Side-chain substitutions in a minibinder against a bacterial cupin

The target was a bacterial Cupin 2 conserved barrel domain protein.

Target sequence: MSGQEGVQPGPEQQASVRVIKPSQFDANTPQTPGMERIAAVSRELAGSQGIWAGITVVQPQVASGVHHHGELETVIYVVSGHSQVRWGEGMQYSEEVEPGDFIYIPPFVPHQEINPSPDTSSRWVIIRTGQEPIVVNLEPEASVSKIEENKATHPQL

Starting binder sequence: RRSPPYEIRAVREGGELVYRVVRGDERLAERLREYLRKYQPADPIAQEYYRKVRAALRELERRLR

A model of the two together, with the target as the first chain:
């Protein structure tokens, strides 16, 4: 091998600072109806080893399923819109979140992300401590209680 | 791979939510041991799930023997 051919970008070059521009983001990720996940920092896009980072856009009135991310820690930063997070065995804990808030989600804690707005999408930055989370959906009877009670808010409200 | 290699499910047993490994192998067991070793939660809610994972791992380990 000649020295010229061996001067290809190697591990040292891959370890340098990377700026990932929006035109490079990868929207070809597993998608949930009404929730678009867009990868920005991943092994494929940036060469990161542990950290994964991306953007999620959540349409009005859309909620995730009740789930957890296995052994990974998750941080969410709310860029815009109104959001609600629920957590715990029966989703009995909840918090309203506003732009500028951070959310820390511990490993294995079941949670749900909700955009309660009737007309405004929300946008989040999501950071995880790994590339391949073990996503476990909880069984239907373990998820949030039904919203069939007449005293509960209607979707259009 | 078409299907996920690992699945941990939450099921209700006797009024308590428990974690069960539906599909897992020694590599999953190693990941769970690493989590249990590194993550030492002080938060009571996180401690509850830490204990659930420890129990699920013990059951998986018995299955793998």
């Amino acid at each position: 091998m000649s020295g010229q051919e061996g001067v290809q970008p190697g591990p040292e070059q891959q370890a340098s600072v990377r700026v990932i521009k929006p035109s490079q983001f990868d929207a070809n990720t597993p998608q949930t109806p009404g929730m678009e996940r867009i990868a920005a920092v991943s092994r494929e896009l940036a060469g990161s080893q542990g950290i994964w980072a991306g953007i999620t856009v959540v349409q009005p009135q859309v909620a995730s399923g009740v789930h957890h991310h296995g052994e990974l820690e998750t941080v969410i930063y709310v860029v815009s819109g109104h959001s609600q997070v629920r957590w715990g065995e029966g989703m009995q804990y909840s918090e309203e979140v506003e732009p500028g808030d951070f959310i820390y989600i511990p490993p294995f804690v079941p949670h749900q992300e909700i955009n309660p707005s009737p007309d405004t999408s929300s946008r989040w930055v999501i950071i995880r401590t790994g590339q391949e989370p073990i996503v476990v959906n909880l069984e239907p009877e373990a998820s949030v209680s039904k919203i069939e009670e007449n005293k509960a808010t209607h979707p259009q409200l | 791979r078409r299907s996920p290699p690992y699945e941990i499910r939450a099921v209700r047993e006797g009024g308590e939510l428990v974690y069960r490994v539906v599909r897992g192998d020694e590599r999953l067991a190693e990941r769970l041991r690493e989590y249990l070793r590194k993550y030492q939660p002080a938060d009571p809610i996180a401690q509850e799930y830490y204990r659930k994972v420890r129990a699920a791992l013990r059951e998986l380990e018995r299955r793998l023997r």

All structures and binding effects described here were computed predictions, and none was measured.

The first candidate was L17I/Y19P/Y49W. Binder L17 touched target E89 and hydrogen-bonded to it through its own backbone. Binder Y19 lay against target H68 and F108 and bonded to the F108 backbone, while binder Y49 covered target F108, V109 and P110 and bonded to the E89 backbone. The candidate ranked far worse than the start and could not be placed reliably on the target. Proline may have disrupted the second strand, although its effect was not isolated.

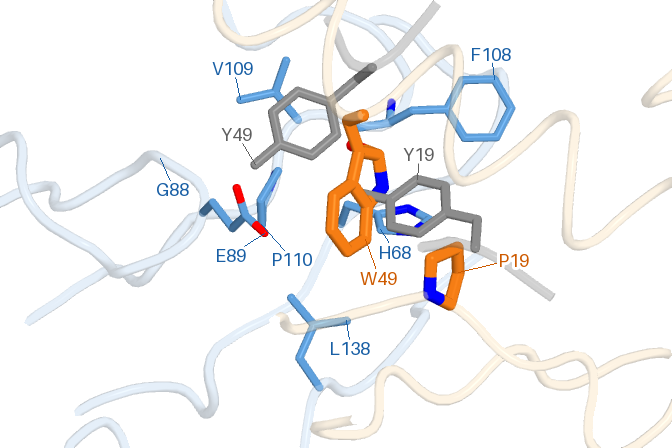
Y49W and Y19P near target H68, E89 and F108, with old side chains gray, new ones orange and target residues blue. The close-ups each come from a single predicted structure, whose polar contacts are dashed; the text counts only contacts that most of the models share.

L17Q/Y19F/Y49K altered the same contacts around target E89 and F108. It was predicted to destabilize the complex greatly, and its binding position was uncertain. Possible costs were the missing hydroxyl at binder position 19 and a lysine charge beside a nonpolar patch.

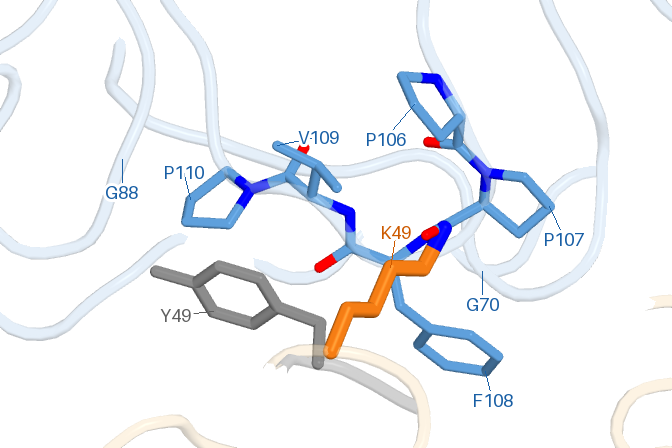
Y49K overlaid on the earlier pose, near target F108, V109 and P110.

V11Y/Y19L changed a first-strand valine that grazed target E139, along with the tyrosine against target H68 and F108. Predicted binding was much worse, with no dependable arrangement. Leucine has neither a ring nor a hydroxyl, so it may have given up both packing and a hydrogen bond.

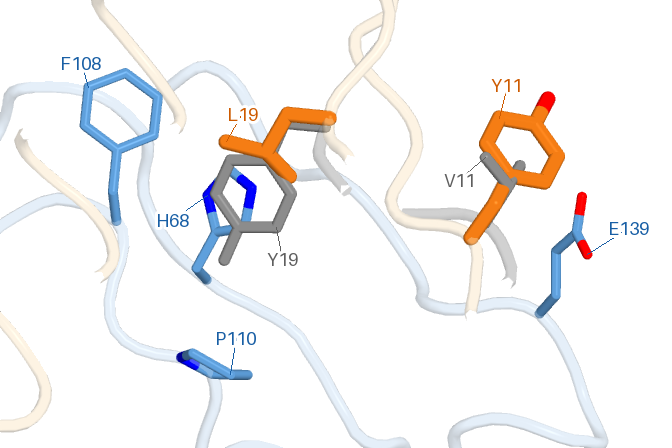
Y19L and V11Y on the earlier pose, near target H68, F108 and E139.

R12Q/Y49W replaced the arginine that formed a salt bridge with target E89 and the tyrosine over target F108 to P110. The pair was predicted to be strongly deleterious, and its contacts were unresolved. Glutamine cannot form a salt bridge, and tryptophan may have been too bulky.

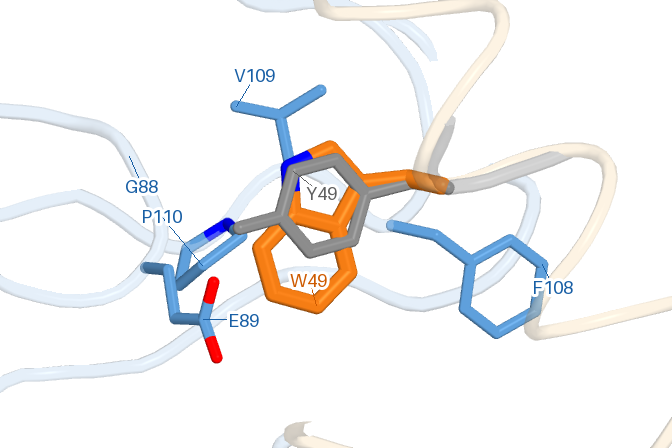
Y49W on the earlier pose, beside target E89, F108 and P110.

L17I/R31T/E48D changed two neighbors of target E89, binder L17 and the like-charged E48. It also replaced R31 in the first helix, which paired with target E71, bonded to the E132 backbone and touched I134. The candidate ranked far worse and gave no trustworthy complex. Threonine was probably too short to replace those arginine contacts, though the other substitutions could have contributed.

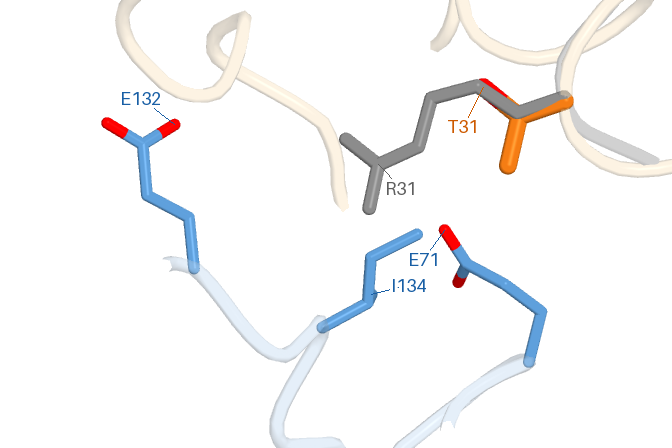
R31T on the earlier pose, with target E71, E132 and I134.

R31Q/Y39G/I45H removed that same arginine, a loop tyrosine resting on target P107, and a second-helix isoleucine against target W87 and Y93. It was predicted to diminish binding. The binder shifted, with Q31 bonding to the backbone of target E132 and P133, G39 holding no lasting contact, and H45 meeting target F108. The first strand gained backbone bonds to target N137, but binder Y19 lost its bond to target F108. The gains apparently did not repay the lost salt bridge and packing.

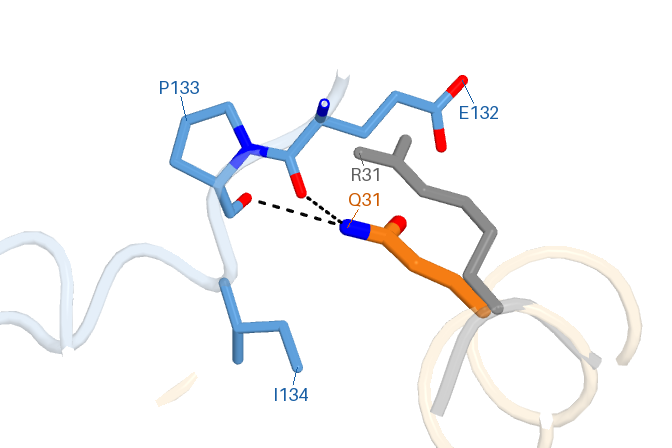
R31Q near target E132, P133 and I134, with the old binder overlaid on the new pose.

E48Q/Y49D changed adjacent second-helix residues, one near target E89 and the other over target F108 to P110. It was predicted to bind far worse, with no clear docking position. Any relief from neutralizing binder position 48 was plausibly outweighed by a new acid beside both target E89 and a hydrophobic surface.

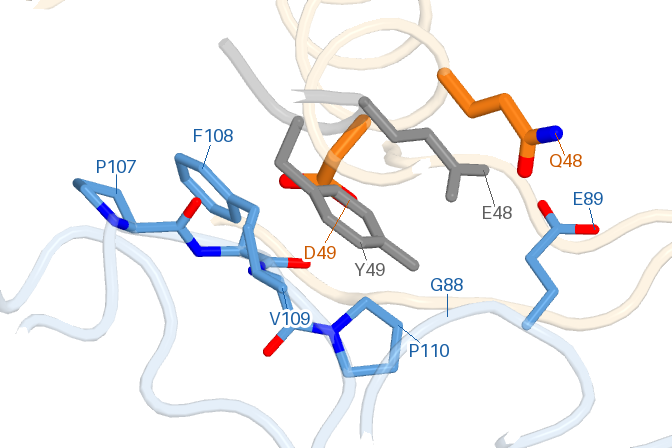
Y49D and E48Q near target E89, F108 and V109.

V53R replaced a single second-helix valine that leaned on target F108. It was predicted to be severely deleterious, leaving the interface undefined. The site probably needed a compact nonpolar side chain and could not accommodate a long, charged one.

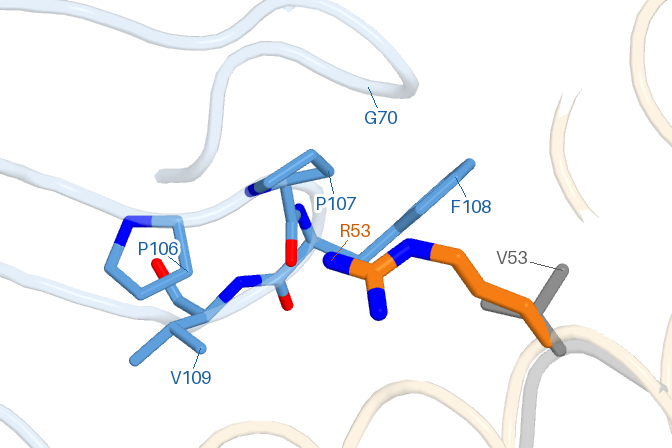
V53R on the earlier pose, near target P107, F108 and V109.

L17K/Y35S/Y39H altered the leucine on target E89, the first-helix tyrosine spanning target E71, P107 and F108, and the loop tyrosine on target P107. It ranked far below the start, which remained the current lead. No reliable contacts emerged, but serine seemed too small to replace the broad ring of binder Y35.

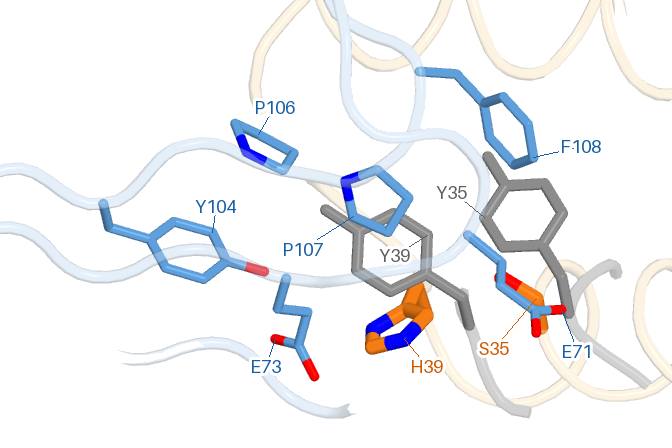
Y39H and Y35S near target E71, P107 and F108.

I8L/Q40E/Y50R changed a first-strand isoleucine touching target F108 and I134, plus two residues with no persistent target contact. This candidate was predicted to stabilize the complex and became the current lead. In a shifted pose, binder L8 kept only target F108. Binder R31 traded its contact with target I134 and its bond to the E132 backbone for a salt bridge with E132. Binder I45 reached target V109, and binder Y49 lost its bond to target E89. The repositioning may have helped, but no single substitution could be credited.

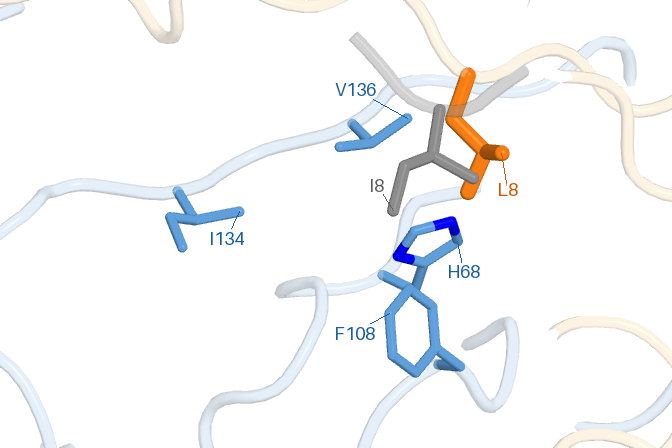
I8L among target H68, F108, I134 and V136.

Y6E/Y39H replaced two loop tyrosines, the first brushing target G70, E71 and I134, the second resting on target P107. It was predicted to boost binding, and both substitutions were carried forward. Binder H39 kept target P107 and added E73, while binder E6 made no regular contact. The pose moved again, gaining a bond from the binder L17 backbone to target E89 and losing the recent contacts with target E132 and V109. A smaller, polar ring may have suited this acidic edge, although Y6E could also have been responsible.

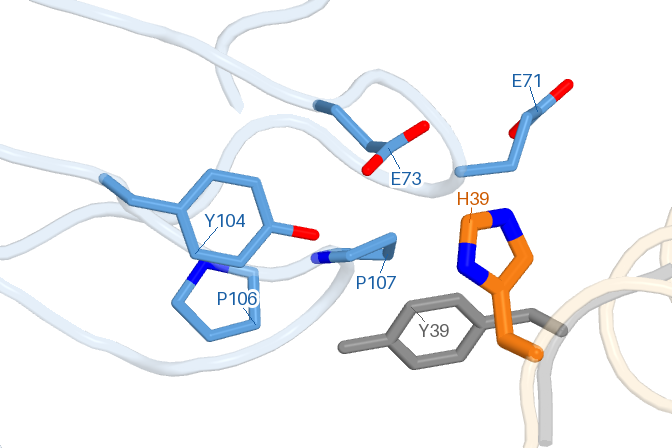
Y39H beside target E71, E73 and P107.

Y35L exchanged only the tyrosine lying across target P107 and F108. Predicted binding fell sharply relative to the current lead, and the binder found no convincing position. Hydrophobic character alone appeared insufficient, perhaps because a flat aromatic ring fits against proline and phenylalanine better than a branched chain does. This also fit the earlier result with Y35S.

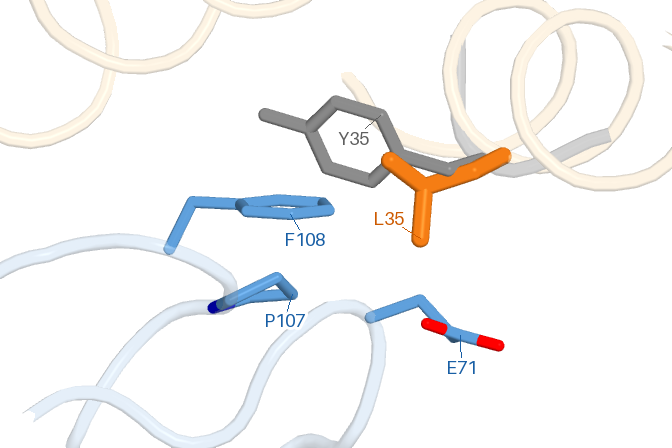
Y35L on the earlier pose, with target E71, P107 and F108.

L8Y/L17F/R31M changed the leucines against target F108 and E89 and the arginine paired with target E71. It was predicted to destabilize the complex severely, and the new contacts could not be assigned. Crowding by two added rings, loss of the salt bridge, or both could have explained this.

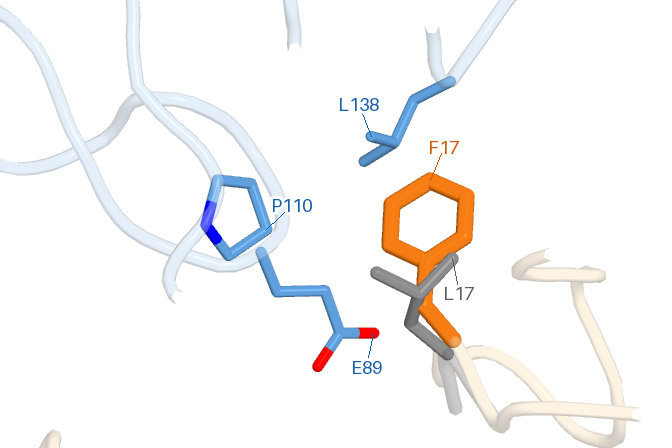
L17F on the earlier pose, near target E89, P110 and L138.

R12L/L17P/Y49P replaced three residues that, in the current lead, held target E89 through a salt bridge and two hydrogen bonds. The candidate ranked far worse, without a credible pose. Proline lacks a backbone amide hydrogen, so placing it in both a strand and a helix probably damaged the fold.

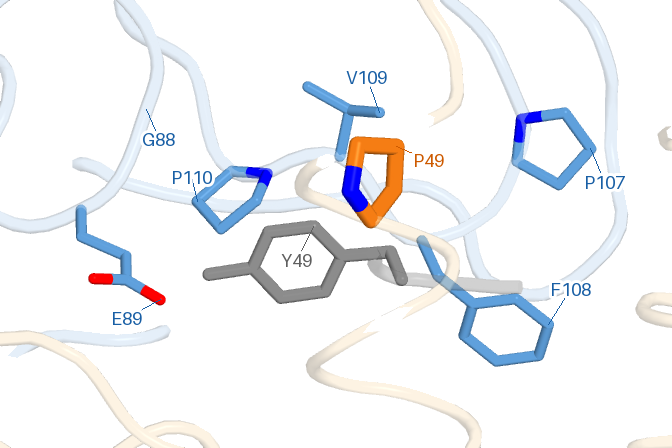
Y49P near target E89, F108 and P110.

Y49A shortened the tyrosine that covered target F108, V109 and P110 and bonded to the E89 backbone. The substitution was predicted to be beneficial and joined the current lead. Binder A49 touched only target F108, but the first strand gained two links to target E139, a salt bridge from R9 and a backbone-to-backbone bond from A10. Binder R12 swapped its salt bridge with target E89 for a bond to that residue's backbone, and binder L17 lost its hydrogen bond.

A small, helix-favoring residue may have let the strand settle against the target. The tyrosine was thus dispensable here despite its many contacts. Earlier losses with tryptophan, lysine, aspartate or proline at this position more likely reflected those replacements or their companion substitutions.

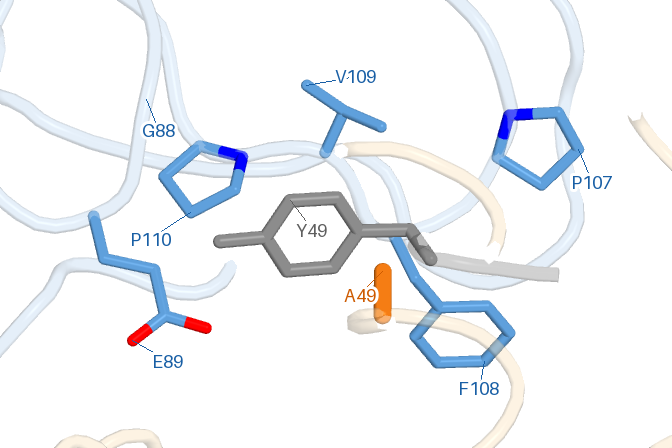
Y49A near target E89, F108, V109 and P110.

I45Y/E48T changed the isoleucine that now lay on target Y93 and V109 and the glutamate near target E89. It was predicted to bind much worse. Binder Y45 touched and hydrogen-bonded to target Y93 but left V109, binder T48 scarcely reached target E89, and binder R12 lost its contact with target E141. Poorer nonpolar packing may have mattered, but these modest changes did not explain so large a drop.

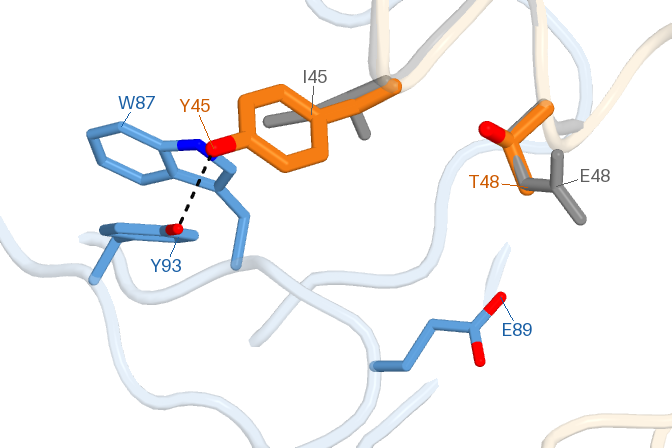
I45Y and E48T near target W87, E89 and Y93, with the old binder on the new pose.

G14N/I45F/K52H replaced a loop glycine whose backbone bonded to target E141, the same isoleucine, and a lysine salt-bridged to target E89. It ranked worse than the current lead. Binder N14 lost hold of the target, F45 lay against target W87, G88 and Y93, and H52 offered target E89 only a hydrogen bond. Weaker links to the two acids may have outweighed any added aromatic packing.

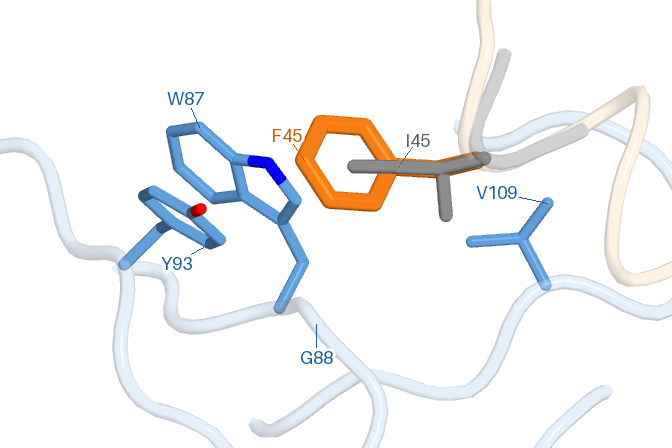
I45F among target W87, G88, Y93 and V109.

E48L removed the binder's negative charge next to target E89. It was predicted to be roughly neutral and was not kept. Both the new leucine and binder K52 packed against target E89. The apparent repulsion had probably cost little, perhaps because the nearby lysine offset it.

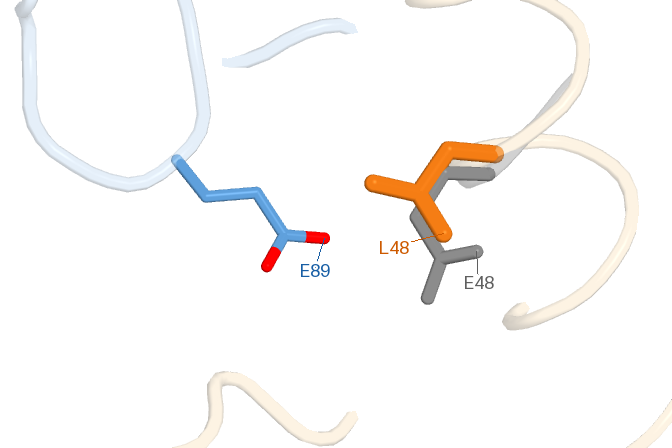
E48L beside target E89.

E13Q neutralized a first-strand glutamate that only skimmed target E141. The candidate ranked about the same, leaving the current lead in place. Glutamine made no sustained contact, suggesting that this side chain contributed little.

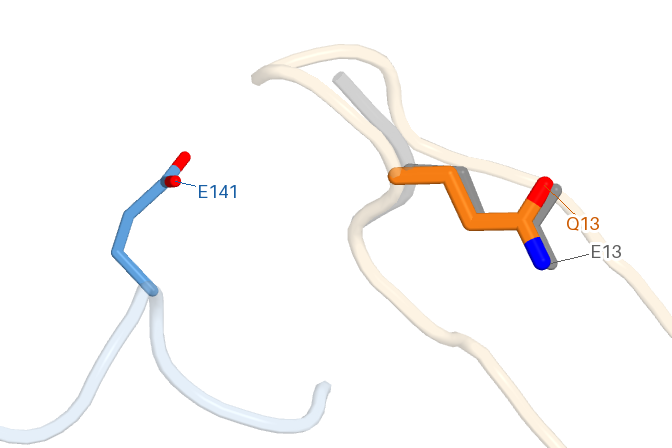
E13Q beside target E141.

The best design overall carried Y6E/I8L/Y39H/Q40E/Y49A/Y50R. It was predicted to bind far better than the start, with a confidently modelled interface.

Final binder sequence: RRSPPEELRAVREGGELVYRVVRGDERLAERLREYLRKHEPADPIAQEARRKVRAALRELERRLR

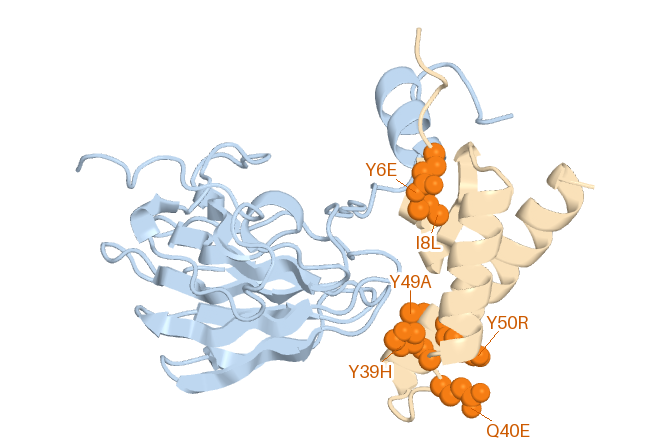
The final complex, with the target pale blue, the binder pale orange and side chains that differ from the start as orange spheres.

The predictions favored a binder that enclosed the target's nonpolar P106 to V109 loop, especially F108. Binder Y19 and Y35 supplied rings, while L32, I45, A46, A49 and V53 supplied aliphatic packing. Single substitutions gave the clearest preferences: tyrosine over leucine at position 35, alanine over tyrosine at 49, and valine over arginine at 53. Support for keeping Y19 and I45 came only from combined substitutions.

Around that center, the predictions favored positive or polar partners for the target's acids, with binder R9 at target E139, R31 at E71, K52 at E89 and H39 near E73. Backbone bonds from binder A10 and G14 to target E139 and E141 extended the interface, while binder positions 13 and 48 tolerated the loss of their charge. The predictions argued against new charges beside target F108 and, less directly, against prolines within the binder's second strand or helix and larger rings at binder position 45.